Target, the sporulation inhibitor of replication protein SirA from Bacillaceae: MVRYWIYLLNDEVAAHYRHRTEKVVELLREHQYAKAPLKTICRKQVEFITERLSFSRLELGLKQYFSGHVGKNLERNMFILRNDVGEEALLVVQKRRLLLVADSASLAADIGQALAQLAPSFLAVAADFADYHWLSAPAQGRKFA

Starting design, a 74-residue minibinder: MIDFNDPEELKKFLLALLEYDEEIKELLEKYKKKGSSKKIKVEAAIELEEILKKKYGPYIAKYAFYLVVEFYNN

This is the structural model for those sequences.
Amino acid sequence: MVRYWIYLLNDEVAAHYRHRTEKVVELLREHQYAKAPLKTICRKQVEFITERLSFSRLELGLKQYFSGHVGKNLERNMFILRNDVGEEALLVVQKRRLLLVADSASLAADIGQALAQLAPSFLAVAADFADYHWLSAPAQGRKFA
Amino acid sequence: MIDFNDPEELKKFLLALLEYDEEIKELLEKYKKKGSSKKIKVEAAIELEEILKKKYGPYIAKYAFYLVVEFYNN
């Protein structure tokens, strides 16, 4: 089982921080764990560097680029994704990030490739913020840091 | 000495920079006169980060985005 936070960064921010991605991840991590009043500072920074996510745009893109079944649960604001070998993933859509929970790393990678077709600036971050990778075709972005 | 581990003191210091640091104010006014697009604001934050790093160190410099947001909203 694999868990990632997935953020869509503003393209200008992504361009400037591609070679120093760890600074972006630290901003995201600080927001995750901060309490008031630091939380408000961190939230404003995260809202500035990220883009809002559209459930309808994600649905269209997943149906176009993910090879498996794309189900949805509107009450839980999530997609239910299945590949042809019966593995399942949940993709929870939040305002400024996605939560991906996948049965396997292979399924997570396939979903990541589908997301990369929608935008160049998706950043996947481990649930503990200890690791990251860009979903775009050059997933080696962290090697430039 | 300001205790940057105290979030209330950190916030007061950051907001004081917008009021009392003339170099920061001049930079941010320059960008605000160019416009309010996200591209302009990101450019302001990148240049502001370098000024903050030189004057106040890397810990303060990581809040450049917050300062740009507060400047444009006030």
């Amino acid at each position: 089982m694999v868990r990632y936070w997935i953020y869509l960064l503003n393209d200008e921010v992504a361009a400037h921080y591609r070679h120093r991605t760890e600074k972006v991840v630290e901003l995201l991590r600080e927001h995750q764990y901060a309490k008031a009043p630091l939380k408000t500072i961190c939230r404003k920074q995260v809202e500035f560097i990220t883009e809002r996510l559209s459930f309808s745009r994600l649905e269209l893109g997943l149906k176009q680029y993910f090879s498996g079944h794309v189900g949805k649960n509107l009450e839980r604001n999530m997609f239910i994704l299945r590949n042809d070998v019966g593995e399942e993933a949940l993709l929870v859509v939040q305002k400024r990030r996605l939560l991906l929970v996948a049965d396997s790393a292979s399924l997570a990678a396939d979903i990541g490739q589908a997301l990369a077709q929608l935008a160049p600036s998706f950043l996947a971050v481990a649930a503990d913020f200890a690791d990251y990778h860009w979903l775009s075709a050059p997933a080696q972005g962290r090697k430039f840091a | 000495m300001i205790d940057f581990n105290d979030p209330e003191e950190l916030k007061k210091f950051l907001l004081a920079l917008l009021e009392y640091d003339e170099e920061i104010k001049e930079l941010l006014e320059k960008y605000k006169k160019k416009g309010s697009s996200k591209k302009i604001k990101v450019e302001a934050a990148i240049e502001l980060e370098e000024i903050l790093k030189k004057k106040y160190g890397p810990y303060i410099a990581k809040y450049a985005f917050y300062l740009v947001v507060e400047f444009y909203n006030n």

The site on SirA is mostly helical. Val13, Tyr17, Leu27, Phe48 and Ile49 form a hydrophobic surface beside Gln45, bordered by the charges of Glu12, Arg20, Lys23, Glu30 and Lys44. Binder helices 3 and 4 cover this surface, while helix 1 meets the target's Pro37, Leu38 and Ile41. All structures and binding effects described here are computed predictions, not measurements.

The starting design is the current lead for the first step, which combines K38S, F65W and Y66Q. In the binder, Lys38 of helix 3 hydrogen-bonds to the backbone of target Phe48, Phe65 of helix 4 sits on the hydrophobic surface, and Tyr66 lies against target Ile41, Lys44 and Gln45. The variant ranks far lower. No reliable pose emerges, and the three changes cannot be judged separately.

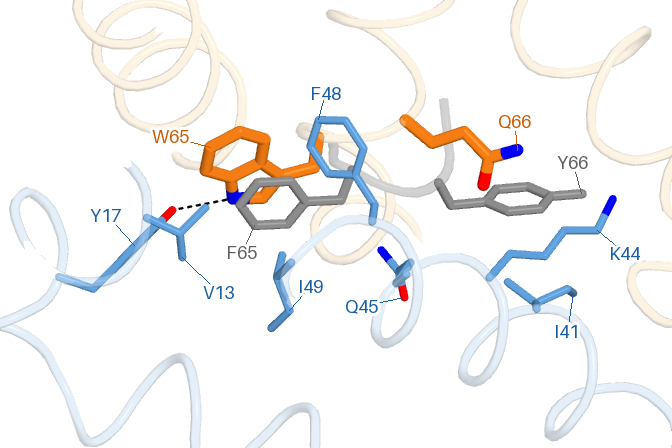
F65W and Y66Q near target Tyr17, Gln45 and Phe48, with old side chains gray, new ones orange and target residues blue. Dashes in these pictures mark polar contacts in a single prediction; a bond that most other predictions lack is treated as absent in the text.

Step two pairs F65W with Y66L, replacing the same neighbouring rings around target Gln45 while keeping binder Lys38. It scores far below the current lead. The binder again cannot be placed with confidence; tryptophan may be too bulky, or leucine a poor substitute for tyrosine's broad face.

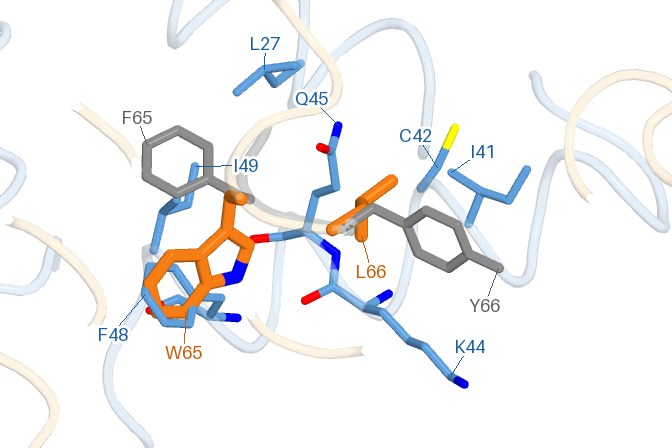
F65W and Y66L laid onto the earlier pose, near target Leu27, Ile41 and Phe48.

Y63F, F65Y and Y66P alter those rings again, along with binder Tyr63, which hydrogen-bonds to target Glu30. Predicted affinity decreases sharply, leaving no dependable model. Phenylalanine lacks the bonding hydroxyl, tyrosine brings one to a hydrophobic surface, and proline can disrupt a helix, so any could contribute.

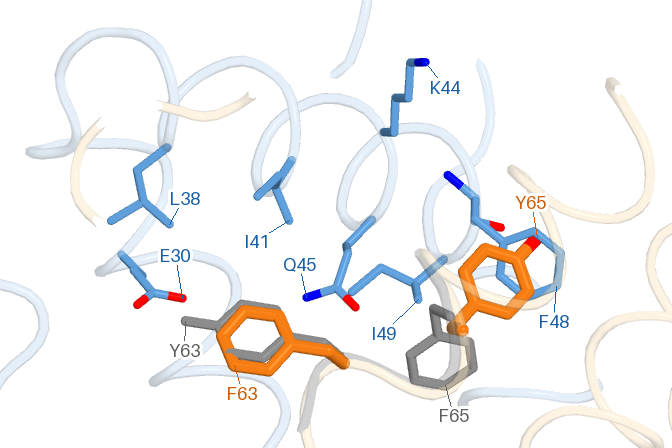
F65Y and Y63F on the earlier pose, with target Glu30, Ile41 and Phe48.

E43D shortens a helix 3 glutamate that lies near the like charge of target Glu12. The ranking is essentially unchanged, and the change is not kept. Aspartate stays close to that acid, so any repulsion probably persists.

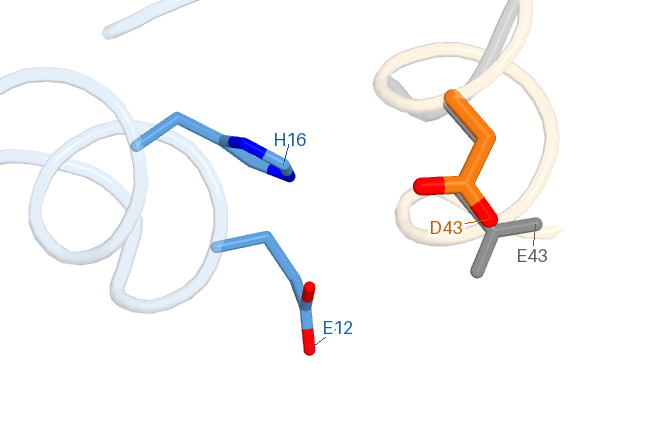
E43D beside target Glu12 and His16.

One turn away, K39E reverses the charge of a binder lysine resting against target Glu12. This is predicted to diminish binding. The glutamate still touches Glu12, and repulsion between the carboxylates is the likely cost.

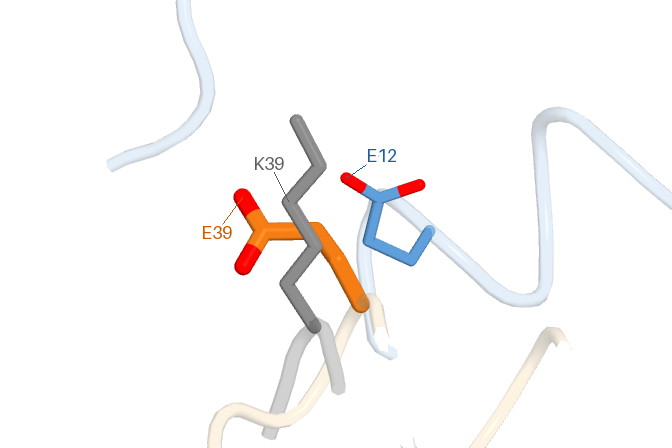
K39E next to target Glu12.

Step six combines K39H, at that same Glu12 contact, with F65I, replacing the ring that spans target Tyr17, Leu27, Gln45, Phe48 and Ile49. It scores about level with the current lead, which stays. The histidine hydrogen-bonds to target Glu12, while isoleucine reaches only Gln45 and Phe48. A polar gain may offset lost packing, though neither change is tested alone.

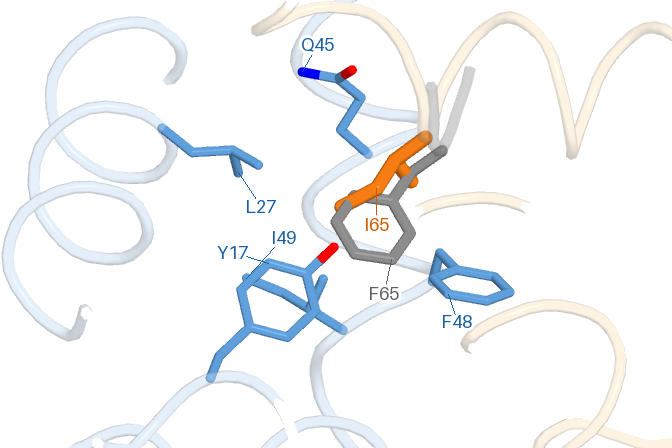
F65I among target Tyr17, Leu27, Gln45, Phe48 and Ile49.

Next come K41L, E49D and V69Q. Binder Lys41 and Val69 both touch target Phe48, while Glu49, on binder helix 3, hydrogen-bonds to target Tyr17 and forms salt bridges with Arg20 and Lys23. The combination ranks much lower. Leucine and glutamine maintain contact with Phe48, and glutamine adds a bond to the target's Lys44 backbone, but aspartate retains only the Lys23 bridge. Its shorter reach is a plausible, unisolated cause.

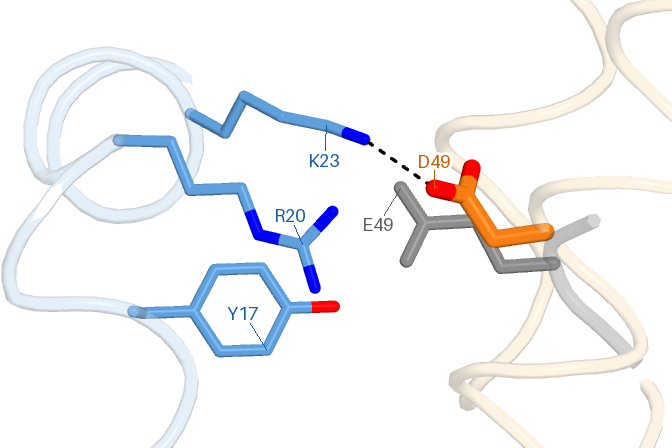
E49D with target Tyr17, Arg20 and Lys23.

V42I adds a carbon to the helix 3 valine nestled against target Glu12, Val13 and Phe48. Predicted affinity decreases. Isoleucine loses the Glu12 contact, and binder Ile46 comes away from target Tyr17, suggesting that the extra bulk nudges the helix out of position.

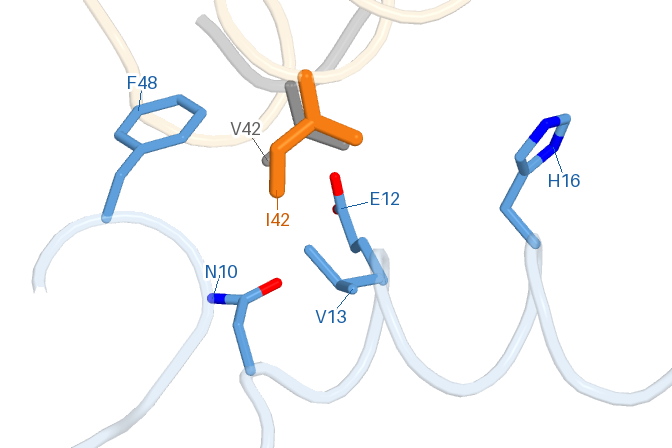
V42I near target Glu12, Val13 and Phe48.

Step nine makes E49W and F65Q, changing the binder's partner for target Arg20 and Lys23 and its ring on the hydrophobic surface. The result scores far below the current lead and has no trustworthy pose. An aromatic facing charges and an amide facing hydrophobic residues both look like mismatches.

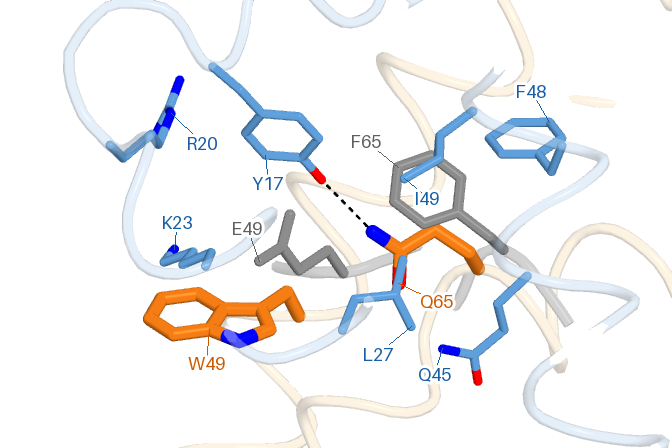
F65Q and E49W with target Tyr17, Arg20, Lys23 and Phe48.

K39E, Y63N and E70D alter the binder's contacts with target Glu12, Glu30 and Lys44 respectively, the last a salt bridge. Together they are predicted to diminish binding greatly. The binding geometry is uncertain. K39E was already unfavorable alone, and the two shortened side chains may also fall short of their partners.

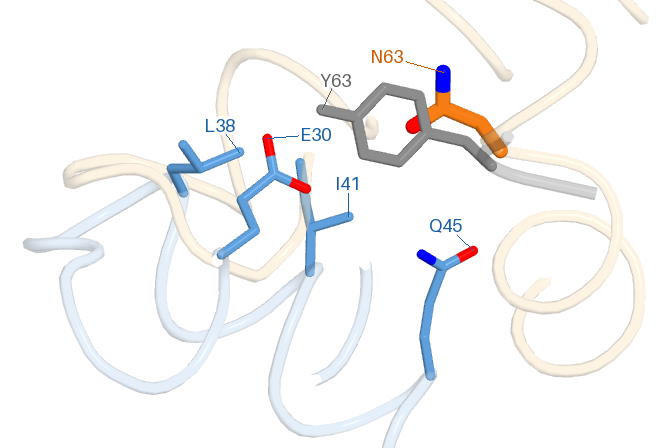
Y63N laid onto the earlier pose, near target Glu30, Leu38 and Ile41.

Step eleven brings M1N, K11Q and I46V. Binder Met1 lies in a loop without lasting target contact, Lys11 on helix 1 touches target Ile41, and Ile46 on helix 3 meets target His16 and Tyr17. The variant ranks higher and becomes the current lead, carrying all three changes forward. Glutamine and valine keep the old contacts, binder Val42 now reaches target His16, and binder Phe65 gains a backbone hydrogen bond to target Gln45. The smaller residue at 46 may let the helices settle, but the credit cannot be divided.

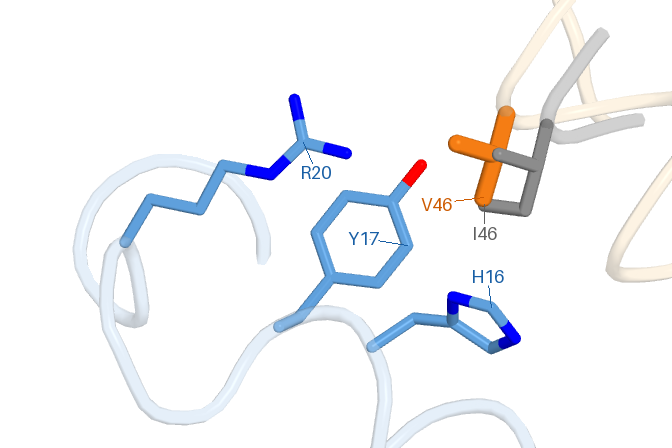
I46V beside target His16, Tyr17 and Arg20.

E8F and K39R replace a helix 1 glutamate that grazes target Pro37 and the lysine against target Glu12. This pair scores below the current lead. Phenylalanine rests on Pro37 and arginine still meets Glu12, so the contacts do not explain the loss.

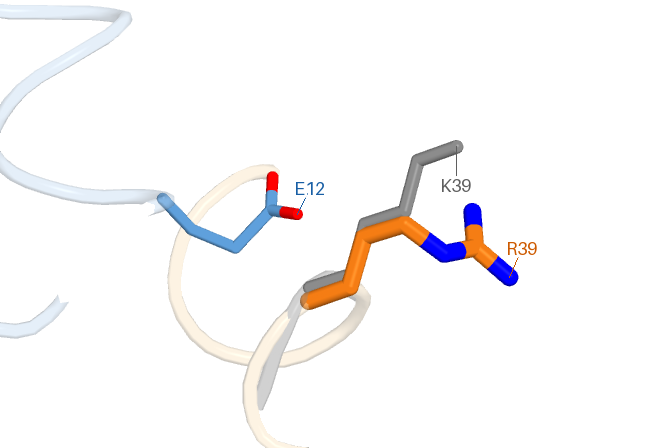
K39R beside target Glu12.

In step thirteen, E50H changes a helix 3 residue at the edge of target Arg20, F65Y adds a hydroxyl to the central ring, and E70K reverses the charge paired with target Lys44. Predicted affinity decreases steeply. The tyrosine preserves the ring's packing and hydrogen-bonds to target Tyr17, but neither the histidine nor the lysine holds a target contact. Losing the Lys44 bridge is a likely contributor, and burying a hydroxyl may also cost something.

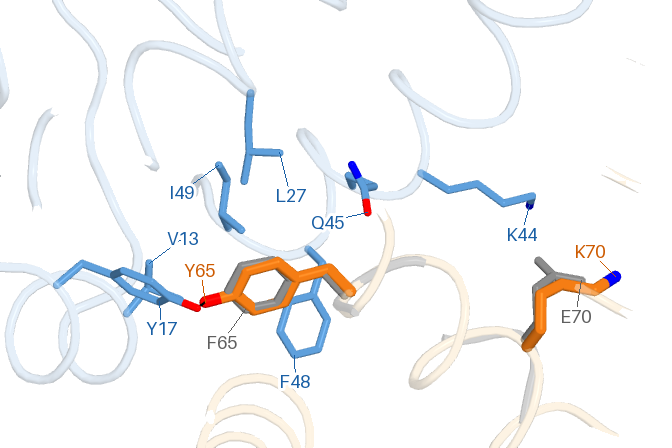
F65Y and E70K with target Tyr17, Lys44, Gln45 and Phe48.

E49F, on its own, replaces the binder carboxylate that engages target Tyr17, Arg20 and Lys23. The design ranks far lower, with no convincing bound arrangement. Alongside the aspartate and tryptophan variants, this suggests that the position needs both glutamate's charge and its length.

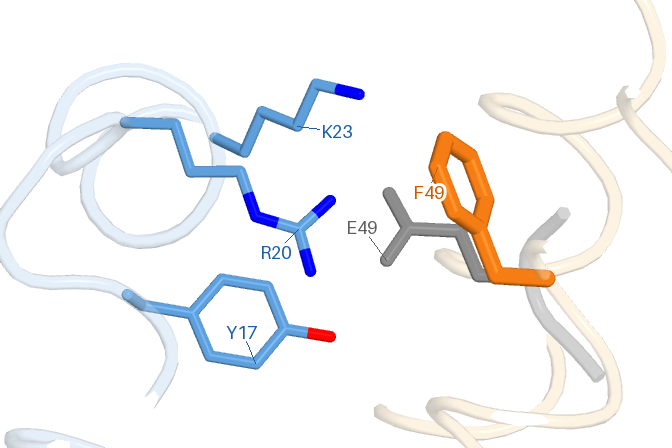
E49F on the earlier pose, facing target Tyr17, Arg20 and Lys23.

E50K and Y59K put lysines on helices 3 and 4, where the old residues only brush target Arg20 and Glu30 respectively. The pair is predicted to boost binding, and both changes join the current lead. Neither lysine makes a persistent target contact, so the interface offers no direct explanation; a shift in overall charge is one possibility.

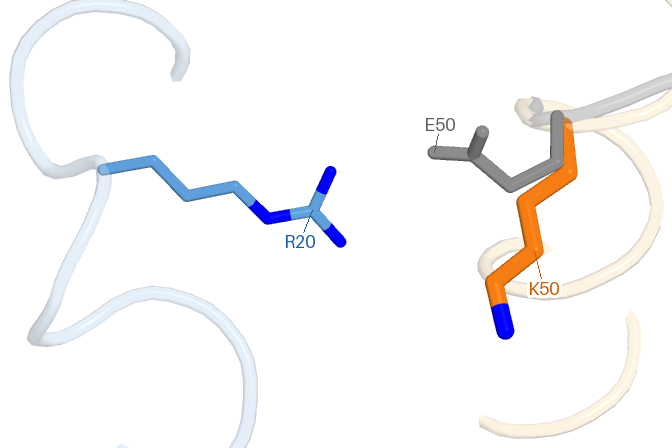
E50K near target Arg20.

A64P changes a helix 4 alanine in marginal contact with target Gln45. It scores above the current lead and is carried forward. Proline itself hardly touches Gln45, but neighbouring binder Tyr63 now packs against it, while binder Val42 loses target His16 and binder Glu49 loses target Lys23. Proline's restricted backbone may favor a slightly different seating of the helix.

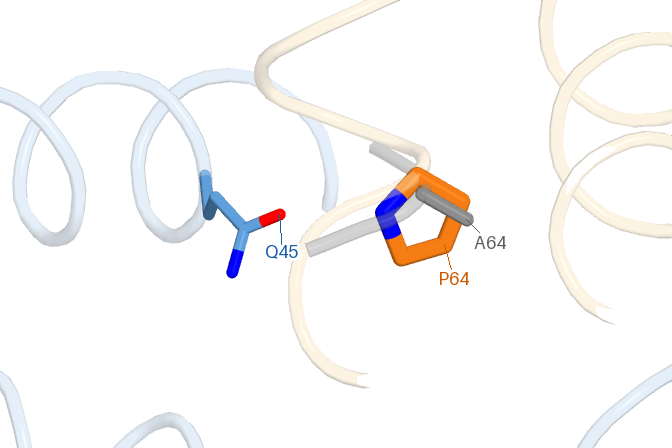
A64P near target Gln45.

Q11L and K38Q replace the binder glutamine on target Ile41 and the lysine against target Asn10 and Phe48. Predicted affinity holds about steady, and neither is adopted. Both new residues preserve the old contacts, including the hydrogen bond to the Phe48 backbone, so a positive charge at binder position 38 appears dispensable.

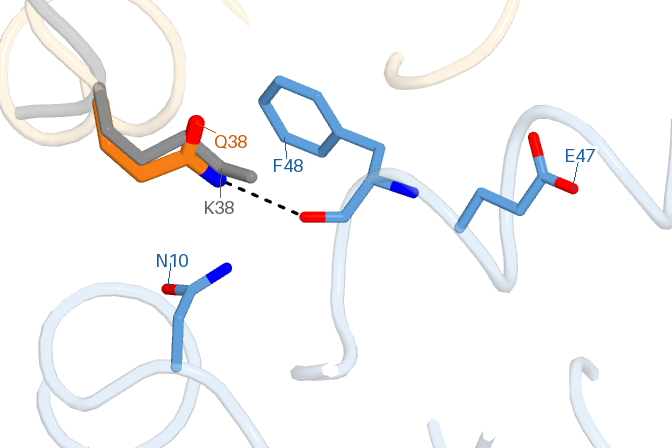
K38Q with target Asn10, Glu47 and Phe48.

V42Y puts an aromatic ring in place of the valine against target Glu12, Val13 and Phe48. It scores far below the current lead. Tyrosine touches the same residues, but binder Lys38 no longer packs against Phe48, although it gains a salt bridge to target Glu51. As with isoleucine, the space seems too tight for a larger side chain.

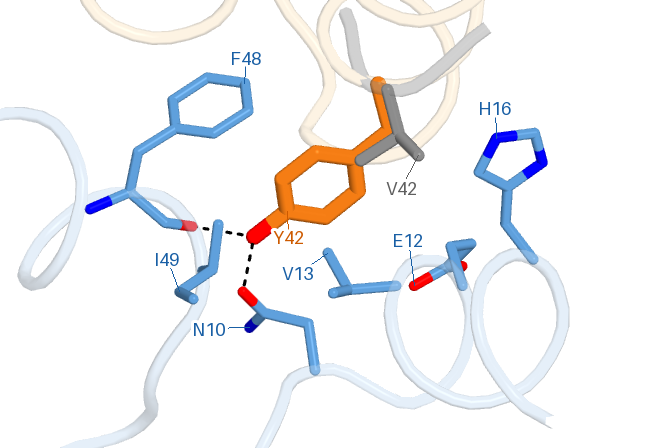
V42Y among target Glu12, Val13, His16 and Phe48.

The best design is the one from step sixteen, which carries M1N, K11Q, I46V, E50K, Y59K and A64P and ranks far higher than the start.

Final design: NIDFNDPEELQKFLLALLEYDEEIKELLEKYKKKGSSKKIKVEAAVELEKILKKKYGPKIAKYPFYLVVEFYNN

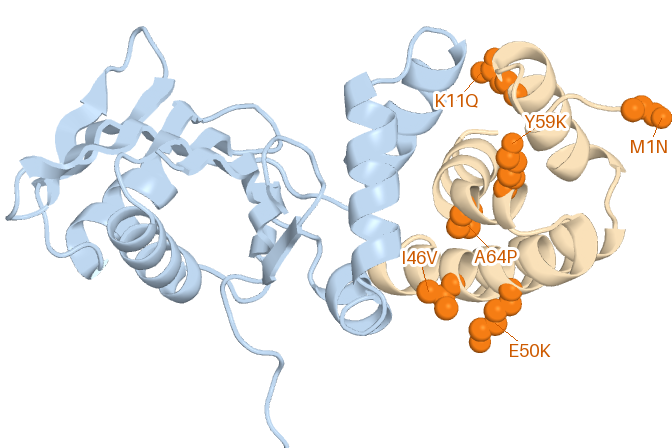
The final complex, with the target pale blue, the binder pale orange and side chains that differ from the start as orange spheres.

Against SirA, the predictions favor a closely fitted hydrophobic center with matched charges around it. On binder helix 4, Phe65 covers the surface from target Tyr17 to Phe48, with Tyr63 and Tyr66 against Ile41 and the helix backbone hydrogen-bonded to Gln45. Isoleucine at 65 is tolerated alongside K39H, whereas every variant with tryptophan, tyrosine or glutamine there ranks far lower, always in the company of other changes. Binder Lys62 and Glu70 supply opposite charges for target Glu30 and Lys44, though neither is tested alone.

The clearest preferences lie on binder helix 3: a small valine at 42, a full-length glutamate at 49 for target Tyr17 and Arg20, and no acid at 39 beside target Glu12. The predicted gains come with those residues intact, from proline at 64 and from combinations that include valine at 46 and lysines at 50 and 59. The predictions therefore favor adjusting the surroundings of the main contacts while avoiding added bulk at the center or the loss of the acid at 49.